Researcher: The target is ribosome-binding factor A from Synergistota.

Target sequence: MATYRIDRINKEFLRLISEMLQTRIKRAEAAEAVLTRVSVSRDLSYAKVFYTLIDQDGREKVQAVLDSAAGPLRSMLGKEMHLRTIPELHFCYDDSENKARAMDELLDRVAELDARQKAERDARQ

Starting binder: SIMEEIKRLLIEYLEYQGEYERLIKIVKRLKRINPKLYKDLMEILEEAEGEYDDEVIERLIEKVRQ

Predicted starting complex, target first:
């Protein structure tokens, strides 16, 4: 039940921030970002807003525009949601699958080395 | 060492608040390679009963750094 409430808050933030970004932020770079998820901290002090880009070029410019929009978006969010605490918005490029893939590749290497070492020991016996 | 690099990437993934289901799959792969770390992380995840927020993430990071 607590998990459900946090998921609902995350989804509502995603919906509202996406809408505000598209309708209220008049910068071309903001339109290039596709928001993928929001993760609100348990005490509502901050929210990570994850995004991806269709075109990887210009990521730094998009990040800078999103960072500059964080304050205005936070103010708009406070008016819409009537929360006692409105989280700080931190825009993060969504690189999580690349990081997970890199970990899987390293785990594959360890498994291969373990298998090779076992085969070498068996061959010596 | 490859295990130290795996730990560094895992901390980065956790600080990035990576996807829960993907994290679970990665942690389960540690069972054969680093059973102590596997047990420590799974204990935290099981105690959290599916919750995955900044507080759970910080506990996981602390354990990986040990």
């Amino acid at each position: 039940m607590a998990t459900y409430r946090i998921d609902r808050i995350n989804k509502e933030f995603l919906r509202l921030i996406s809408e505000m970004l598209q309708t209220r932020i008049k910068r071309a770079e903001a339109a290039e970002a596709v928001l993928t998820r929001v993760s609100v901290s348990r005490d509502l002090s901050y929210a990570k807003v994850f995004y991806t880009l269709i075109d990887q070029d210009g990521r730094e410019k998009v990040q800078a525009v999103l960072d500059s929009a964080a304050g205005p978006l936070r103010s708009m969010l406070g008016k819409e949601m009537h929360l006692r605490t409105i989280p700080e918005l931190h825009f993060c490029y969504d690189d999580s699958e690349n990081k997970a893939r890199a970990m899987d590749e390293l785990l594959d290497r360890v498994a291969e080395l373990d298998a090779r070492q076992k085969a070498e020991r068996d061959a010596r016996q | 060492s490859i295990m130290e690099e795996i730990k560094r990437l895992l901390i980065e993934y956790l600080e990035y608040q990576g996807e829960y289901e993907r994290l679970i799959k990665i942690v389960k792969r540690l069972k054969r390679i680093n059973p102590k770390l596997y047990k420590d992380l799974m204990e935290i995840l099981e105690e959290a009963e599916g919750e995955y927020d900044d507080e759970v993430i910080e506990r996981l990071i602390e354990k990986v750094r040990q």

Modeller: Every structure and outcome here comes from a prediction, not from a lab measurement.

Researcher: The first candidate is Y16K, in the binder's first helix. Does it hurt binding?

Modeller: No, it's predicted to be essentially neutral, so the baseline stays. Tyr16 lies against the target's Phe50 and Lys99 and hydrogen-bonds to its backbone from Tyr93 to Asp95. Lysine loses all that and approaches the target's like-charged Arg59. A backbone hydrogen bond to the target's Arg37 and a new salt bridge from binder Glu12 to target Lys99 may compensate.

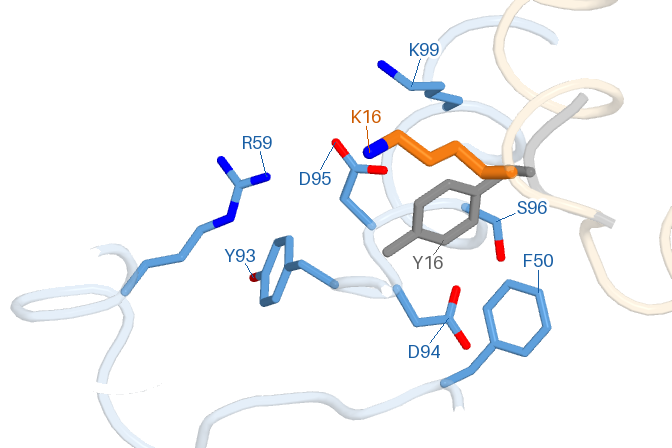
Y16K near the target's Phe50, Arg59, Tyr93 and Lys99, with the old side chain gray, the new one orange and target residues blue. Only one of the repeated predictions is pictured each time, with dashes for its possible hydrogen bonds; the discussion ignores those that don't recur across predictions.

Researcher: What is the expected outcome of E12Q?

Modeller: Likely improved binding, and it becomes the baseline. Glu12, in the first helix, only grazes the target's Lys99. Glutamine rests against that lysine and hydrogen-bonds to it, which may outweigh some contacts lost by the binder's Tyr16.

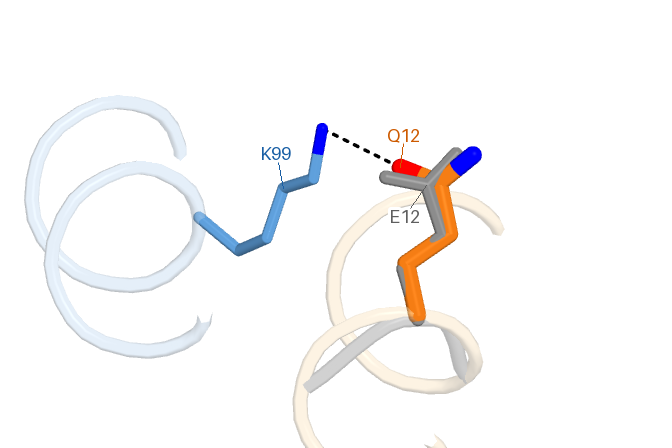
E12Q beside the target's Lys99, with the old binder laid onto the new pose.

Researcher: Which binds more tightly, Y16F or the baseline?

Modeller: Neither; the predictions look equivalent, and we keep tyrosine. Both rings sit against the target's Tyr93, Asp95, Ser96 and Lys99, so the hydroxyl seems dispensable in this baseline.

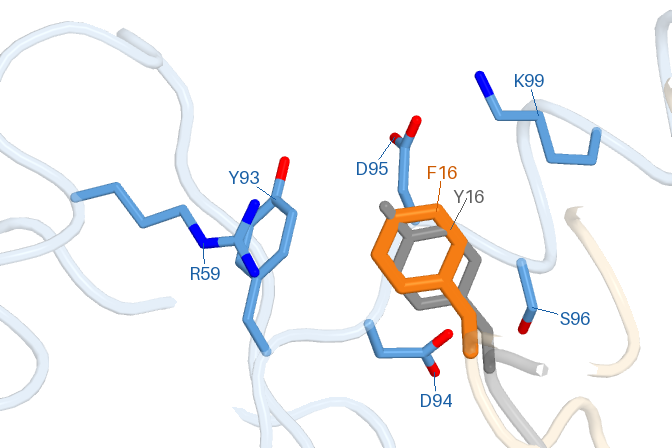
Y16F among the target's Tyr93, Asp95, Ser96 and Lys99.

Researcher: Does L9D make the association less stable?

Modeller: Yes, far less stable in the prediction, so it's dropped. Leu9, in the first helix, covers the target's Ala102 and Met103. Aspartate retains only Met103, and the binder's Glu5 slips off the target's Leu106. Burying a carboxylate against this greasy surface is probably costly.

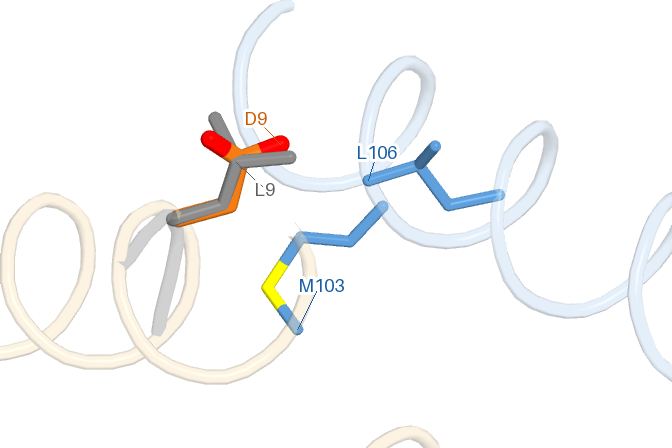
L9D near the target's Met103 and Leu106, with the old binder laid onto the new pose.

Researcher: Assume Q12D and E55L go in together. Is binding predicted to drop?

Modeller: No, it's predicted to rise, and both edits join the baseline. Asp12 gives up glutamine's hydrogen bond to the target's Lys99 and has no steady partner in this model. In the fourth helix, Glu55 has no lasting contact, whereas leucine leans on the target's Arg42, whose long side chain offers some nonpolar surface. The binder's Leu9 also reaches the target's Leu106. Neither edit can be credited alone.

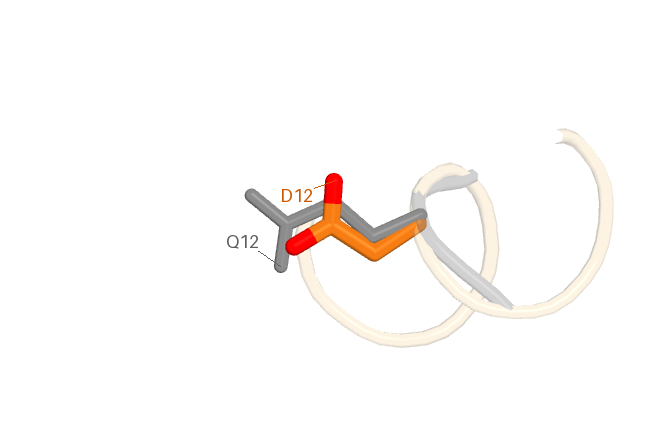
Q12D, with the old binder laid onto the new pose and no target residue close enough to draw.

Researcher: Is the binder improved by E19Q with L30H?

Modeller: It appears not; predicted binding is far worse, and both are discarded. Glu19, in the loop after the first helix, forms a salt bridge with the target's Arg37, while Leu30 in the second helix just brushes the target's Leu107. The model can't place this candidate reliably, so there are no new contacts to read. Losing the charge or disturbing the binder's own packing could be responsible.

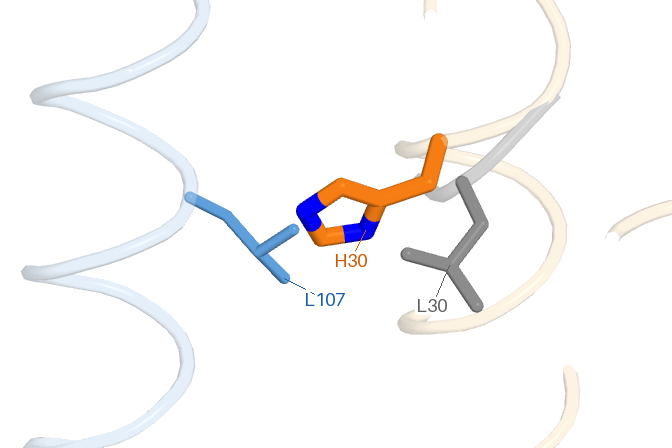
L30H near the target's Leu107, with the variant laid onto the earlier design's pose.

Researcher: Before I order I33H with E51L, does that pair hurt binding?

Modeller: No, the prediction is essentially neutral, and the baseline stands. Ile33, in the second helix, touches the target's Val110. Histidine keeps that, reaches Ala111 and hydrogen-bonds to Asp114. Loop position 51 only skims the target with either side chain. The binder's Tyr16 loses more contacts than it gains, perhaps offsetting the additions.

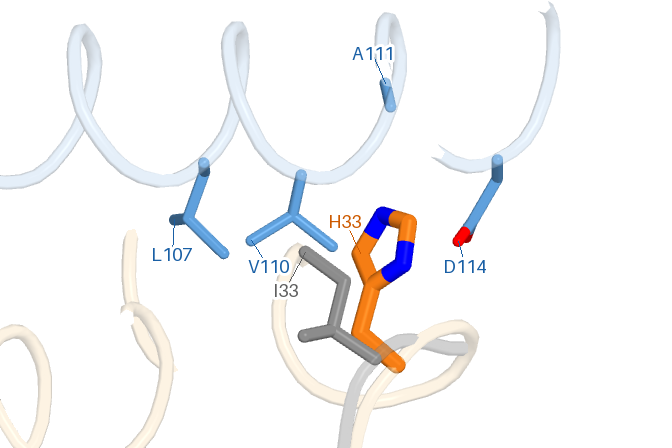
I33H beside the target's Val110, Ala111 and Asp114.

Researcher: What should I expect from E19P?

Modeller: Likely much improved binding, and it becomes the baseline. Proline gives up the salt bridge to the target's Arg37 but still rests on that residue, and adds the target's Ser96. The binder's Arg22 and Ile26 both gain contact with the target's Asp104. Proline restricts the backbone, so it may hold the loop in a shape that seats the second helix better.

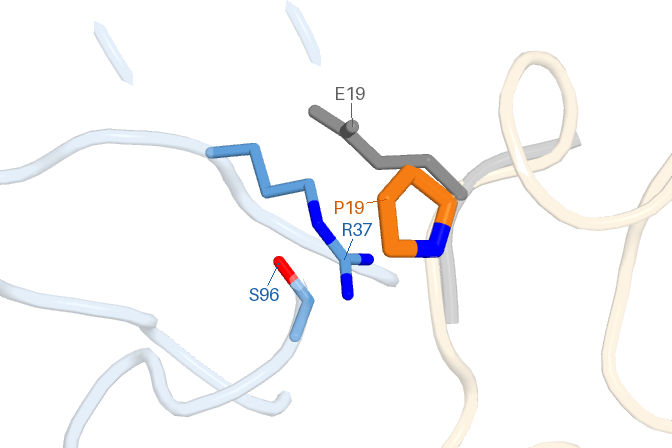
E19P with the target's Arg37 and Ser96.

Researcher: Compare Y13F with the baseline. Which binds more tightly?

Modeller: Neither, as modelled, so Tyr13 stays. Both rings lie on the target's Met103 from the first helix, and phenylalanine also touches its Lys99. The ring appears to supply the contact without needing a hydroxyl.

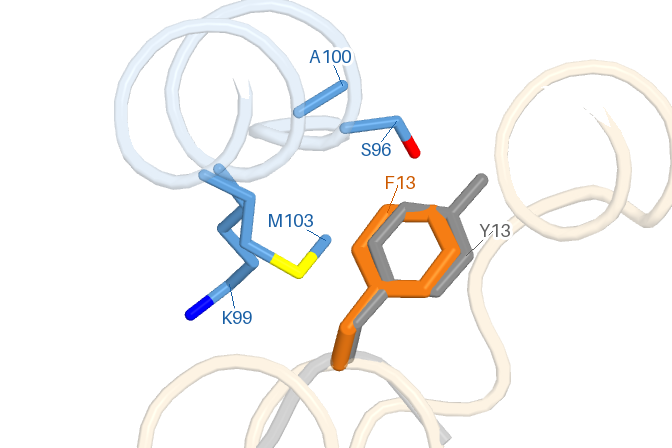
Y13F near the target's Ser96, Lys99, Ala100 and Met103.

Researcher: Does R29K destabilize the association?

Modeller: Yes, it's predicted to be less stable, so arginine stays. From the second helix, both side chains form salt bridges with the target's Asp104 and Asp108 and lie along Leu107. Only arginine also hydrogen-bonds to the Asp104 backbone, and with lysine the binder's Ile26 loses Asp104 too. Arginine's broad, many-donor head seems to offer more than charge alone.

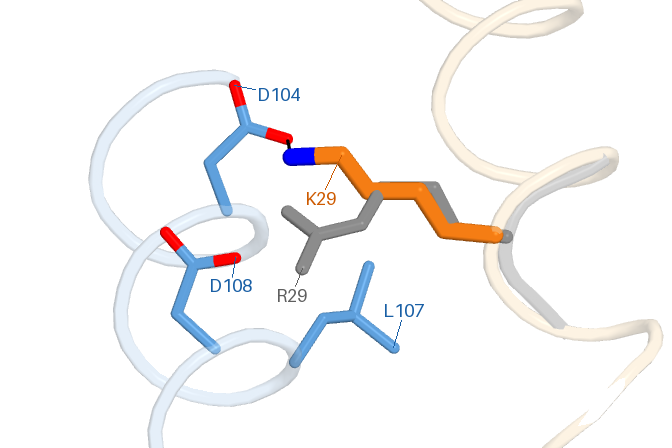
R29K with the target's Asp104, Leu107 and Asp108.

Researcher: Suppose L30K is introduced. Does predicted binding drop?

Modeller: Yes, sharply, and it isn't kept. Leu30 hardly meets the target's Leu107, and lysine finds no steady partner. But the binder's Leu9 loses the target's Leu106, and its Ile26 loses Asp104 and Leu107. I infer that Leu30 supports the helices that present those residues. That would also fit the earlier candidate containing L30H.

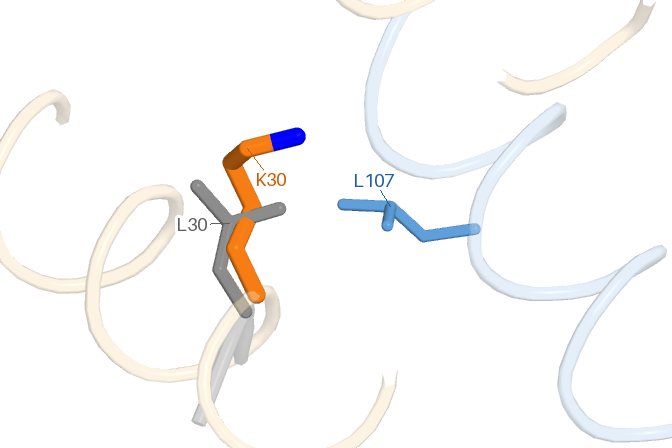
L30K near the target's Leu107.

Researcher: Is the binder improved by E49Y?

Modeller: It appears not; the prediction is about level, so the baseline holds. Glu49 sits in a loop, only just reaching the target's Tyr4, and tyrosine makes no lasting contact. A large ring probably adds little without a surface to cover.

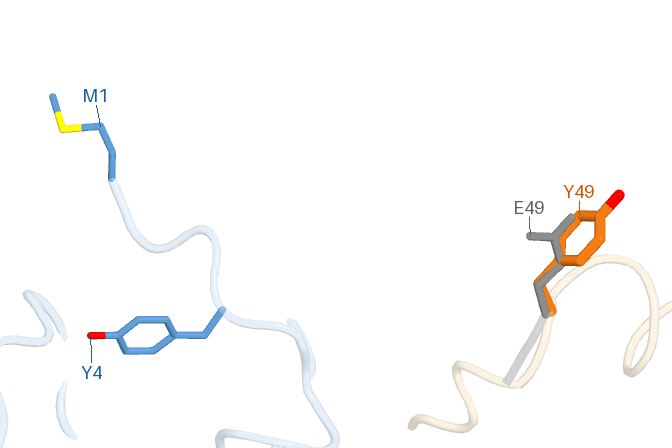
E49Y near the target's Met1 and Tyr4.

Researcher: Would L55F hurt binding?

Modeller: No, it's computed to be essentially neutral, and we keep leucine. Either side chain leans on the target's Arg42 from the fourth helix, so the aromatic ring brings no evident advantage.

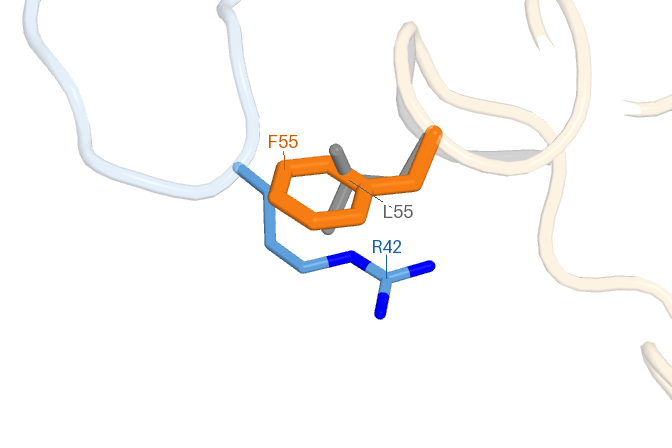
L55F beside the target's Arg42.

Researcher: Give me the expected outcome of I6S.

Modeller: Likely severely impaired binding, so it's set aside. Ile6, in the first helix, fits against the target's Leu106 and Leu107. Small, polar serine scarcely reaches Leu106, probably leaving that hydrophobic patch poorly covered.

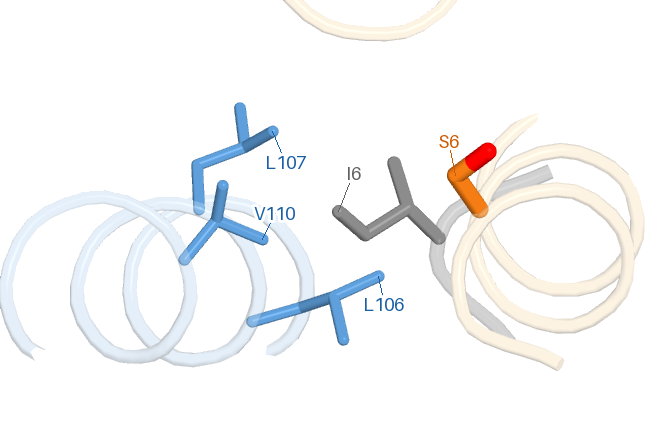
I6S facing the target's Leu106, Leu107 and Val110.

Researcher: Which binds more tightly, E51R with D53Q or the baseline?

Modeller: The baseline is predicted to, and it stays. At loop position 51, arginine swaps glutamate's contact with the target's Tyr4 for Thr3. Nearby, Asp53 forms a salt bridge with the target's Arg42, which glutamine only grazes, and the binder's Asp54 loses the target's Ser41. Removing two acids and adding a base plausibly suits this positive region poorly, though the edits can't be separated.

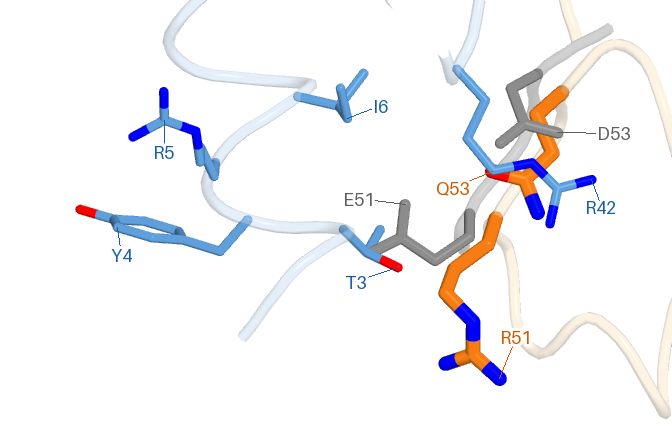
E51R and D53Q near the target's Thr3, Tyr4, Arg5, Ile6 and Arg42.

Researcher: Do Y16Q and P19D together make the association less stable?

Modeller: Yes, much less stable by prediction, so neither is kept. Gln16 preserves tyrosine's hydrogen bonds to the target backbone at Tyr93, Asp95 and Ser96, but covers less, losing Cys92 and Lys99. Asp19 lacks proline's contacts with the target's Arg37 and Ser96. The binder's Asp12, paired with the target's Lys99 in this baseline, loses that salt bridge. Since position 16 tolerates other edits, I suspect the loss of proline, but this pair doesn't isolate it.

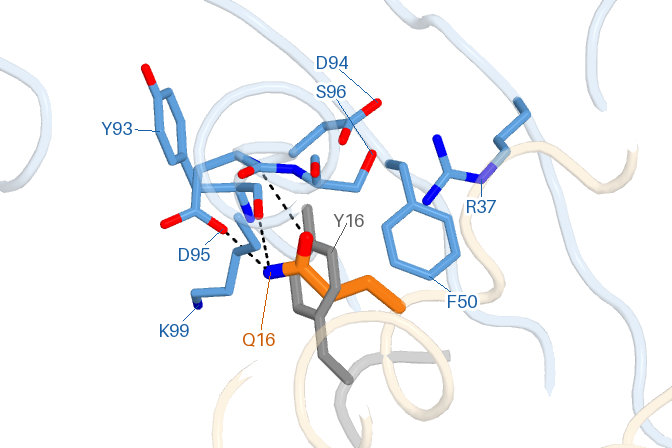
Y16Q among the target's Arg37, Phe50, Tyr93, Asp95, Ser96 and Lys99.

Researcher: Which design comes out best overall?

Modeller: The one carrying E12D, E19P and E55L relative to the start. It's predicted to bind far better than the starting binder, with a confidently modelled interface.

Final binder: SIMEEIKRLLIDYLEYQGPYERLIKIVKRLKRINPKLYKDLMEILEEAEGEYDDLVIERLIEKVRQ

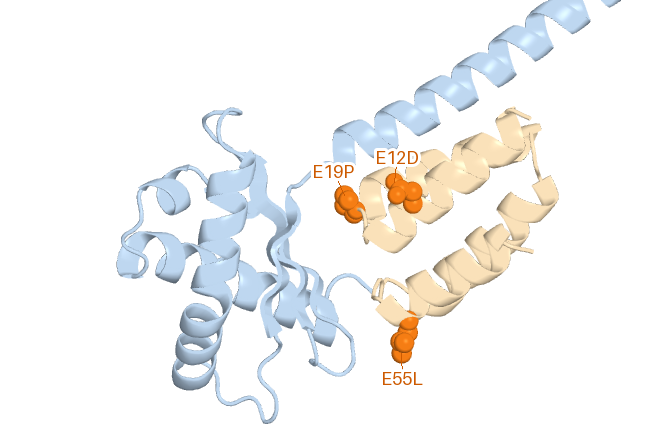
The whole final complex, with the target pale blue, the binder pale orange and side chains that differ from the start as orange spheres.

Researcher: What does this target want from a binder?

Modeller: The predictions favor hydrophobic cover for the target helix bearing Ala102, Met103, Leu106 and Leu107, supplied by the binder's Ile6 and Leu9 and apparently supported by Leu30. They favor arginine at binder position 29, facing the target's Asp104 and Asp108, and proline at 19, against its Arg37 and Ser96.

Around the target's Arg42, the preferred design has aspartate at 53 and leucine or phenylalanine at 55, while Asp12 faces the target's Lys99. Binder positions 13 and 16 accept either tyrosine or phenylalanine, and 33 and 49 show some latitude.

The predictions argue against serine at 6, aspartate at 9, lysine at 29 or 30, and stripping acids from the loop near the target's Arg42.